Engineer: The surface this nanobody covers is mainly a helix near the C-terminus of a stage 0 sporulation protein A homolog from Anaerocolumna, plus a nearby loop and the N-terminus.

The target is: MYKVLVVDDEPIAVESVVYMIKKNFESIDIVGTSRSGKDAIEKAHNLHPDIIIMDINMPGMNGLDAMKEIRLHIPNVSFIVISAYDYFAEAEVMGIEEYILKPVKEVKFIETLNRALSKIILAPMLFGHKS

The starting binder is: QVQLVESGGGLVQAGGSLRLSCAASGSISGSLDMGWYRQAPGKQRDFLAVILYEGSADYADSVKGRFTISRDNAKNTAYLQMNSLKVEDTAVYYCAAVDTRRSSHVYWGQGTQVTVSS

Modelled complex:
């Protein structure tokens, strides 16, 4: 089972992502959900997810800062960013592998999550800083 | 259960080409992502290429421009076209597959020997 943590400050957004995962994937254990950057850091530490689906714009700590902090302690975690805004340049500098602009269409989400899972399993040494 | 069988290995002169095939059979859900790897004697298994069920592919830097992965979903088969072969490409070549929607289990083939002579 792949361990996934879902992070978004909007409860409806979290529920939508959780629903899409449960509908389409038997291989995923949603180990937790979080509505803030600080809570996401704590849960990543405790739950050791393989993938974190991360919203960028959250009150207090934004998702970019949360991802930097999580990587200090879990360097192998993979991120899928979902955001209403184009942080593509910032995400690229951080080596973020997958980025989805809201609104999230189900086909795009499934393809993106499937790609992230396959990279973790089949090509782990390619992804991260160096391909 | 999914079974993978590689074929197309053999002896080839440097500069030559080979095409490897990996046929998947068994209980296939219709969404296999597949990859190619190699292992030379005394070395770790190296990633070469991956192809997703929808057709997108990615490659190790060491083989970009020389190797091409492709697939035929009707046959549940992945191919590795290897061009401009070098003696350093001598290895056992392995296929792997995963159905990421259903499981984290990776299926492996038994491998096929590729030997590149100068």
């Amino acid at each position: 089972m792949y361990k996934v943590l879902v992070v978004d400050d909007e409860p409806i957004a979290v529920e939508s992502v959780v629903y899409m995962i449960k509908k389409n994937f038997e291989s995923i254990d949603i180990v937790g959900t979080s509505r803030s950057g600080k809570d996401a850091i704590e849960k990543a530490h405790n739950l050791h997810p393989d993938i974190i689906i991360m919203d960028i714009n959250m009150p207090g700590m934004n998702g970019l800062d949360a991802m930097k902090e999580i990587r200090l302690h879990i360097p192998n975690v993979s991120f899928i960013v979902i955001s209403a805004y184009d942080y593509f340049a910032e995400a690229e500098v951080m080596g973020i592998e997958e980025y989805i602009l809201k609104p999230v269409k189900e086909v795009k989400f499934i393809e993106t999550l499937n790609r992230a899972l396959s990279k973790i399993i089949l090509a782990p040494m390619l992804f991260g800083h160096k391909s | 259960q999914v079974q993978l069988v590689e074929s197309g290995g053999g002896l080839v002169q440097a500069g030559g080409s080979l095409r490897l095939s990996c046929a998947a059979s068994g209980s296939i859900s219709g969404s296999l992502d597949m990859g190619w790897y190699r292992q030379a004697p005394g070395k770790q298994r190296d990633f070469l290429a991956v192809i997703l069920y929808e057709g997108s592919a990615d490659y190790a830097d060491s083989v970009k421009g020389r190797f091409t992965i492709s697939r035929d979903n009707a046959k549940n088969t992945a191919y590795l076209q290897m061009n401009s072969l070098k003696v350093e490409d001598t290895a056992v070549y392995y296929c792997a597959a995963v159905d990421t929607r259903r499981s984290s289990h990776v299926y492996w083939g038994q491998g096929t020997q590729v030997t590149v002579s100068s």

Analyst: Every structure and binding effect here is a model's prediction, not an experimental result. Numbering runs sequentially along each chain, with no antibody scheme.

Engineer: The first step is Ser103→Lys in the binder's CDR3. The serine grazes target Tyr2 and Ser27.

Analyst: Predicted binding is reduced. Lysine reaches target Asn114, Leu117, Ser118 and Ile121, but binder Asp33 and Thr100 lose their hydrogen bonds to Asn114, and Thr100 its bond to Ser27. The new contacts seem to displace better ones.

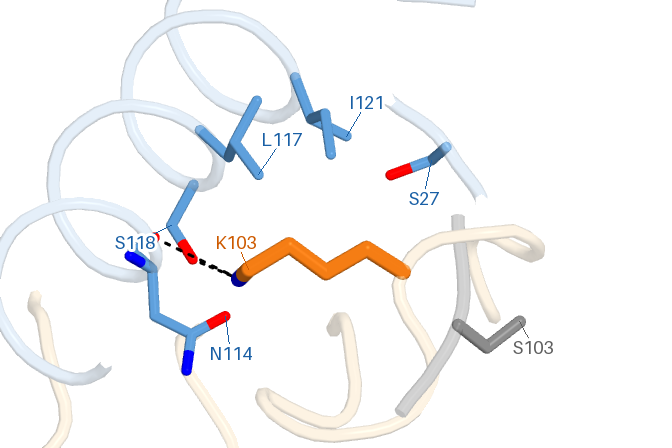
Ser103→Lys near target Asn114, Ser118 and Ile121, with the old side chain gray, the new one orange and the target blue. These views use one predicted model apiece and draw its polar contacts as dashes; only those that persist from model to model count as bonds in the text.

Engineer: What about Val98→Ala with Ser104→Thr, both in CDR3? Valine rests against target Ile121 and Leu122, while serine touches Tyr2 and hydrogen-bonds to Met1's backbone.

Analyst: The pair improves predicted binding and enters the parent sequence. Alanine keeps only Leu122, and threonine lies against Met1 and Tyr2 without that bond. The loop may settle better, but neither edit is isolated.

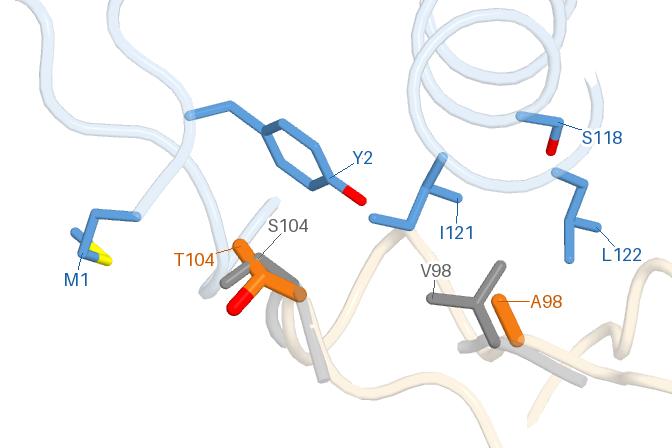
Val98→Ala and Ser104→Thr with target Met1, Tyr2, Ile121 and Leu122.

Engineer: Next come Ala96→Leu, Ala97→Ser and Arg101→Tyr in CDR3. Both alanines brush target Leu122. Arginine lies on Phe25, its backbone bonding to Glu26 and Ser27.

Analyst: Predicted binding is sharply reduced. Tyrosine touches target Ile110 but lacks arginine's contacts. Leucine meets Leu122 while binder Tyr37 and Phe47 stop packing there, so it may crowd them out.

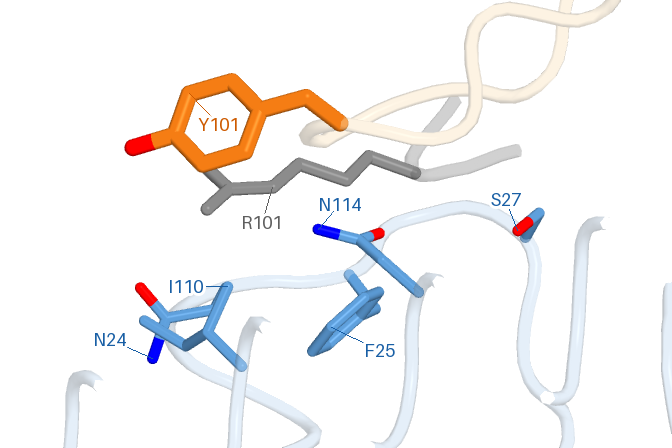
Arg101→Tyr with target Phe25, Ser27 and Ile110.

Engineer: And Val50→Pro and Leu52→Ile in CDR2, with Ser103→Pro? Valine contacts target Leu122, leucine contacts Arg115, and serine skims Tyr2 and Ser27.

Analyst: Predicted binding is greatly reduced, with no reliable placement of the binder. Proline restricts the backbone and cannot donate a backbone hydrogen bond, so either proline might distort the binding surface.

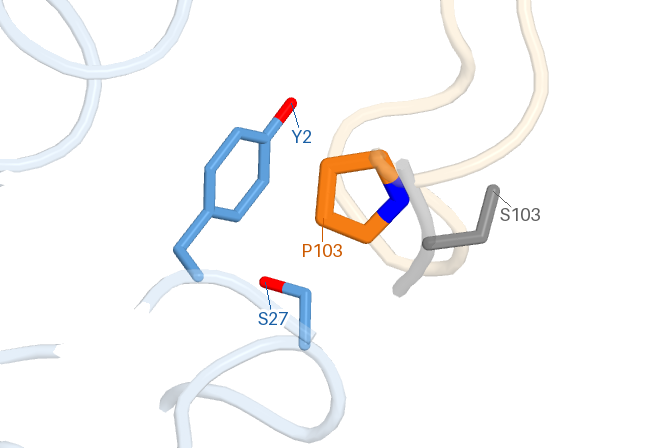
Ser103→Pro, overlaid on the earlier pose, near target Tyr2 and Ser27.

Engineer: Take Arg101→Val with Ser103→Ile. Arginine holds the target's Phe25–Ser27 loop, which serine only skirts.

Analyst: Again predicted binding is much reduced, and the pose is uncertain. Two β-branched residues might hinder CDR3 from pairing with that loop.

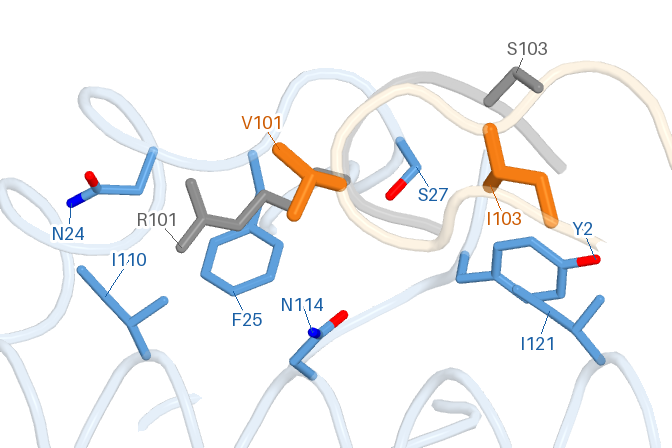
Arg101→Val and Ser103→Ile with target Tyr2, Phe25 and Ser27.

Engineer: How about Asp33→Tyr in CDR1, with Ala96→Ser and Val106→Leu in CDR3? Aspartate hydrogen-bonds to target Asn114 and Ser118, alanine grazes Leu122, and valine touches Ile121.

Analyst: There is a large reduction in predicted binding. Leucine keeps Ile121 and serine has no lasting contact. Tyrosine trades aspartate's bonds for Leu122, where binder Tyr37 and Phe47 lose their packing. The ring probably fits this polar site poorly.

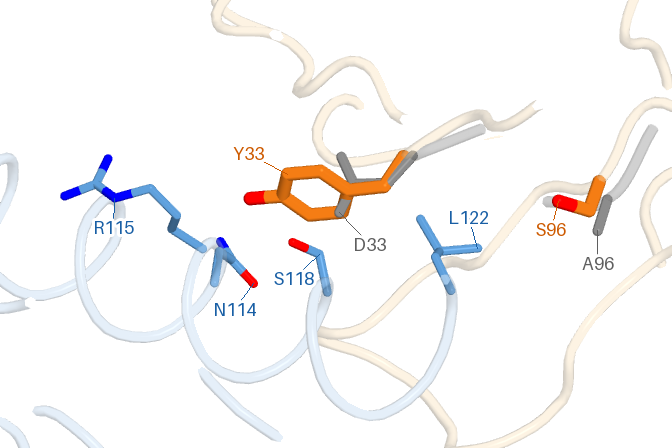
Asp33→Tyr and Ala96→Ser with target Asn114, Ser118 and Leu122.

Engineer: Now Arg102→Thr and Thr104→Val in CDR3. Arginine forms a salt bridge with target Glu26, and threonine sits against Met1 and Tyr2.

Analyst: Predicted binding is reduced. Valine keeps both neighbors, but the new threonine hardly reaches Glu26. Losing either the charge or the hydroxyl at 104 could be responsible.

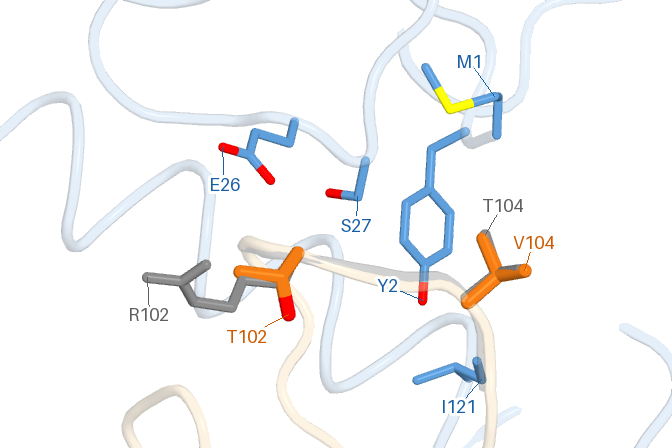
Arg102→Thr and Thr104→Val with target Met1, Tyr2 and Glu26.

Engineer: What does Arg101→Phe do alone? That arginine packs against target Phe25 and pairs its backbone with Glu26 and Ser27.

Analyst: It improves predicted binding, so the parent sequence takes it. The ring contacts target Phe25, Ile110 and Asn114, and the backbone pairing survives. Filling this largely nonpolar patch apparently outweighs binder Arg102's salt bridge, which disappears.

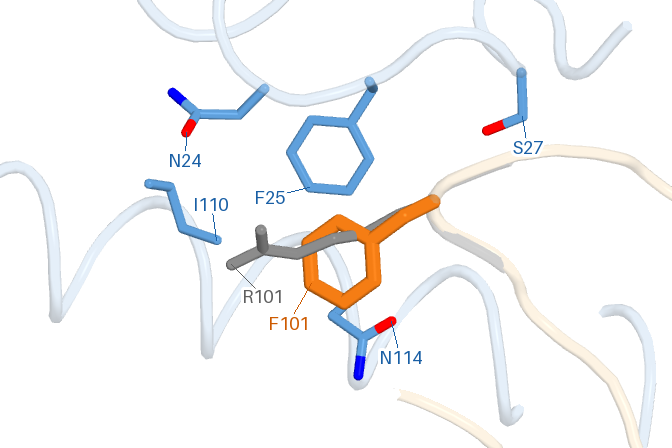
Arg101→Phe with target Phe25, Ile110 and Asn114.

Engineer: Then Asp58→Glu in CDR2, with Phe101→Trp? Aspartate touches target Leu126 and sits near the like-charged Glu97. Phenylalanine occupies the patch you just described.

Analyst: Predicted binding is strongly reduced. Glutamate loses Leu126 and stays near Glu97. Tryptophan keeps the ring's contacts and adds a hydrogen bond to Asn114. The lost packing or the larger ring could be the cost.

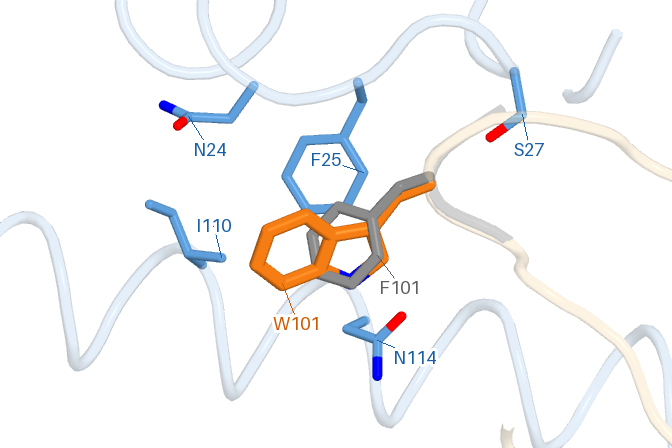
Phe101→Trp with target Phe25, Ile110 and Asn114.

Engineer: And just Phe101→Leu, replacing the ring against target Phe25, Ile110 and Asn114?

Analyst: That reduces predicted binding. Leucine keeps the backbone pairing and most of the packing but misses Ile110, suggesting it is too small for the patch.

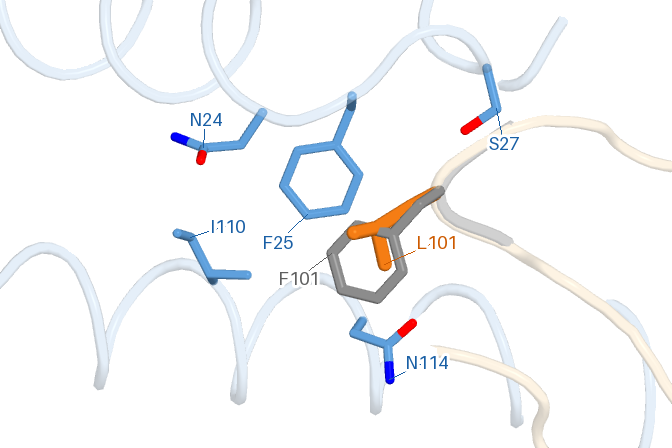
Phe101→Leu with target Phe25, Ile110 and Asn114.

Engineer: Consider Asp58→Asn, Phe101→Tyr and Arg102→Tyr. Aspartate touches target Leu126, phenylalanine fills its patch, and arginine now only brushes Glu26 and Ser27.

Analyst: Predicted binding is heavily reduced, and no dependable pose emerges to explain why. Both variants with Tyr101 fare badly, though each carries other edits.

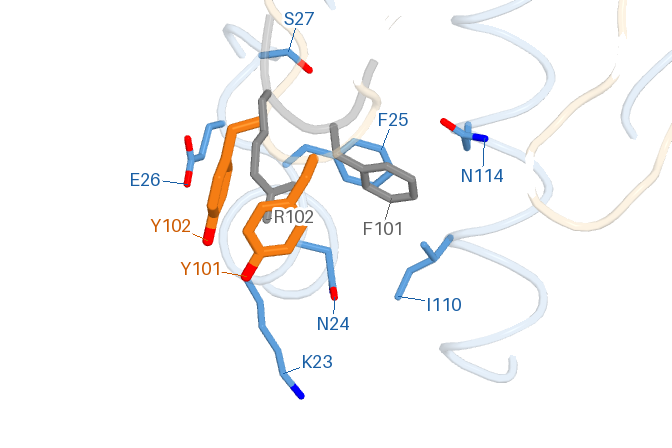
Phe101→Tyr and Arg102→Tyr, overlaid on the earlier pose, with target Phe25, Glu26 and Ile110.

Engineer: What of Asp33→Phe, with Tyr59→Phe in CDR2? Aspartate bonds to target Asn114 and Ser118, and tyrosine scarcely meets Leu126.

Analyst: The reduction in predicted binding is large, and the binder's position is unresolved. Phenylalanine cannot make aspartate's hydrogen bonds, a likely cost that echoes Tyr33.

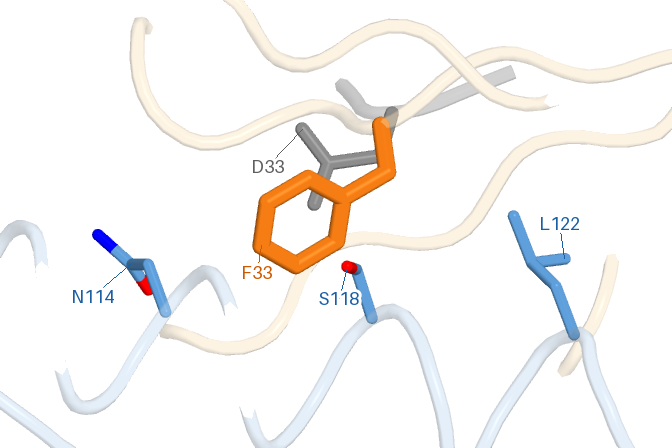
Asp33→Phe with target Asn114, Ser118 and Leu122.

Engineer: Suppose Tyr59→Phe accompanies Phe101→Trp. Tyrosine grazes target Leu126, and phenylalanine contacts Phe25, Ile110 and Asn114.

Analyst: Predicted binding is greatly reduced. Position 59 still grazes Leu126, and tryptophan adds hydrogen bonds, so the contacts offer no explanation. Both Trp101 variants do poorly, hinting at excess bulk without isolating it.

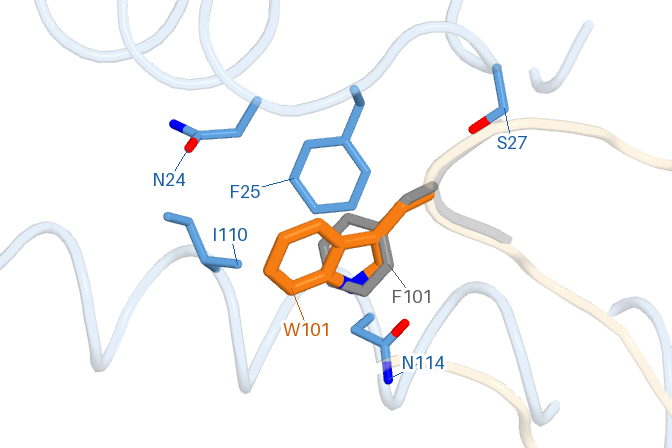
Phe101→Trp beside target Phe25, Ser27, Ile110 and Asn114.

Engineer: Here is one edit per CDR: Met34→Phe, Leu52→Tyr and Thr100→Val. Methionine brushes target Leu122 and leucine touches Arg115. Threonine contacts Leu117 and Ser118 and bonds to Asn114 and Ser27.

Analyst: Predicted binding is improved, and all three join the parent sequence. Phe34 remains peripheral, while tyrosine spreads across target Arg115, Ser118 and Lys119. Valine gives up the Asn114 hydrogen bond but extends its packing to Tyr2 and Ile121. Binder Glu54 also gains a salt bridge to Arg115. Broader coverage of the helix probably helps, though the credit is shared.

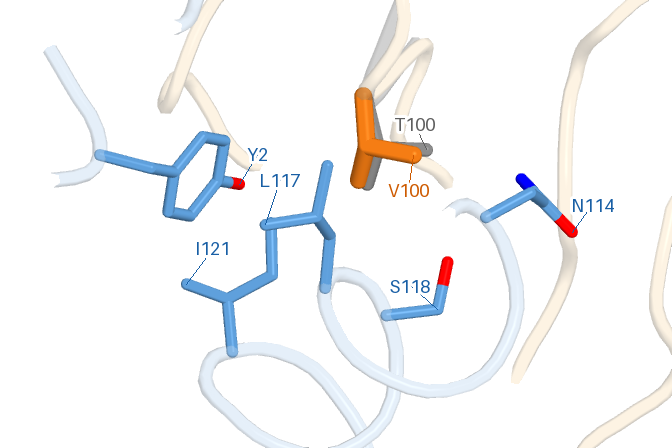
Thr100→Val with target Tyr2, Asn114, Leu117, Ser118 and Ile121.

Engineer: What follows from Tyr52→Glu, Phe101→Leu and Thr104→Ile? Tyrosine covers target Arg115, Ser118 and Lys119, phenylalanine its usual patch, and threonine Met1 and Tyr2.

Analyst: Predicted binding is steeply reduced. Isoleucine keeps its neighbors, but glutamate retains only Arg115, and leucine loses Ile110 and Asn114. Binder Tyr53 and Glu54 also lose contacts, including the salt bridge. Ring packing seems more useful here than added negative charge.

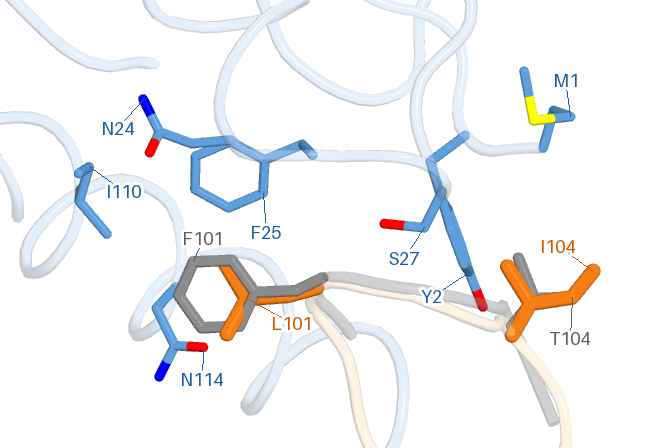
Phe101→Leu and Thr104→Ile with target Met1, Tyr2, Phe25 and Ile110.

Engineer: And Gly35→Trp in CDR1? Glycine just touches target Leu122.

Analyst: This single edit greatly reduces predicted binding and leaves no trustworthy pose. Tryptophan likely takes up the space Leu122 needs.

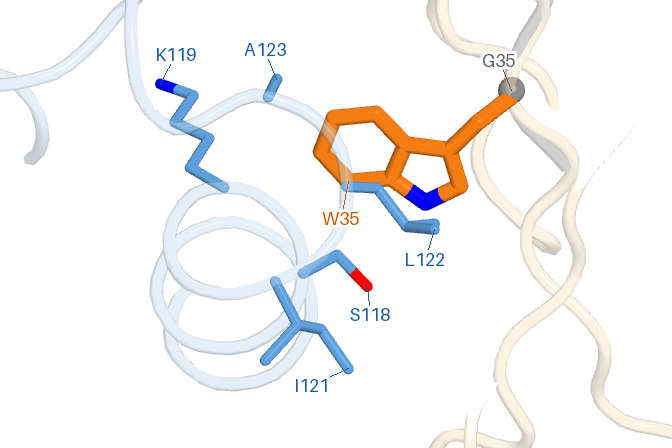
Gly35→Trp, overlaid on the earlier pose, near target Ser118, Ile121 and Leu122.

Engineer: Which design comes out best overall?

Analyst: The parent sequence carrying Met34→Phe, Leu52→Tyr, Val98→Ala, Thr100→Val, Arg101→Phe and Ser104→Thr. Its predicted binding is much improved over the start, and its interface is modelled with confidence.

Its sequence is: QVQLVESGGGLVQAGGSLRLSCAASGSISGSLDFGWYRQAPGKQRDFLAVIYYEGSADYADSVKGRFTISRDNAKNTAYLQMNSLKVEDTAVYYCAAADVFRSTHVYWGQGTQVTVSS

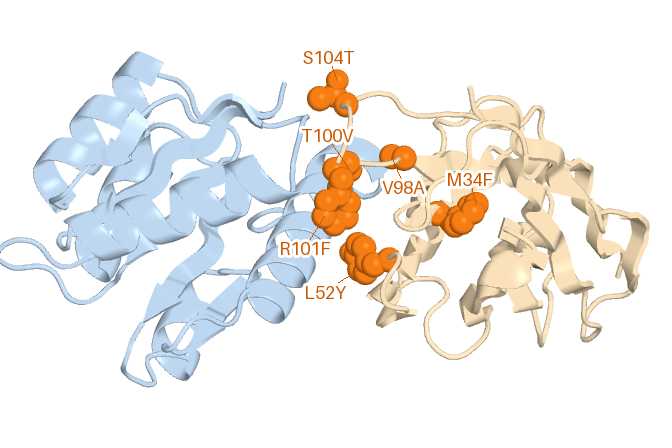
The final complex, with the target pale blue, the binder pale orange and side chains that differ from the start as orange spheres.

Engineer: So what does this target want from a binder?

Analyst: The predictions favor a nonpolar cradle for target Leu122, made of binder Tyr37, Phe47, Val50 and Ala98, with Gly35 leaving room. Binder Asp33 supplies hydrogen bonds to target Asn114 and Ser118, while Tyr52 and the acidic Glu54 meet Arg115.

In CDR3, they favor a compact nonpolar residue at 100, threonine at 104, and phenylalanine at 101, which spans target Phe25 and Ile110 while its backbone pairs with the target's loop. Of the retained edits, only Phe101 is shown to help on its own.

They disfavor tryptophan at 35, leucine at 101 and lysine at 103. Less certainly, because other edits accompany them, they disfavor rings at 33, bigger rings at 101 and prolines at 50 or 103. Extra contacts seem to help most when they leave the binder's hold on the helix intact.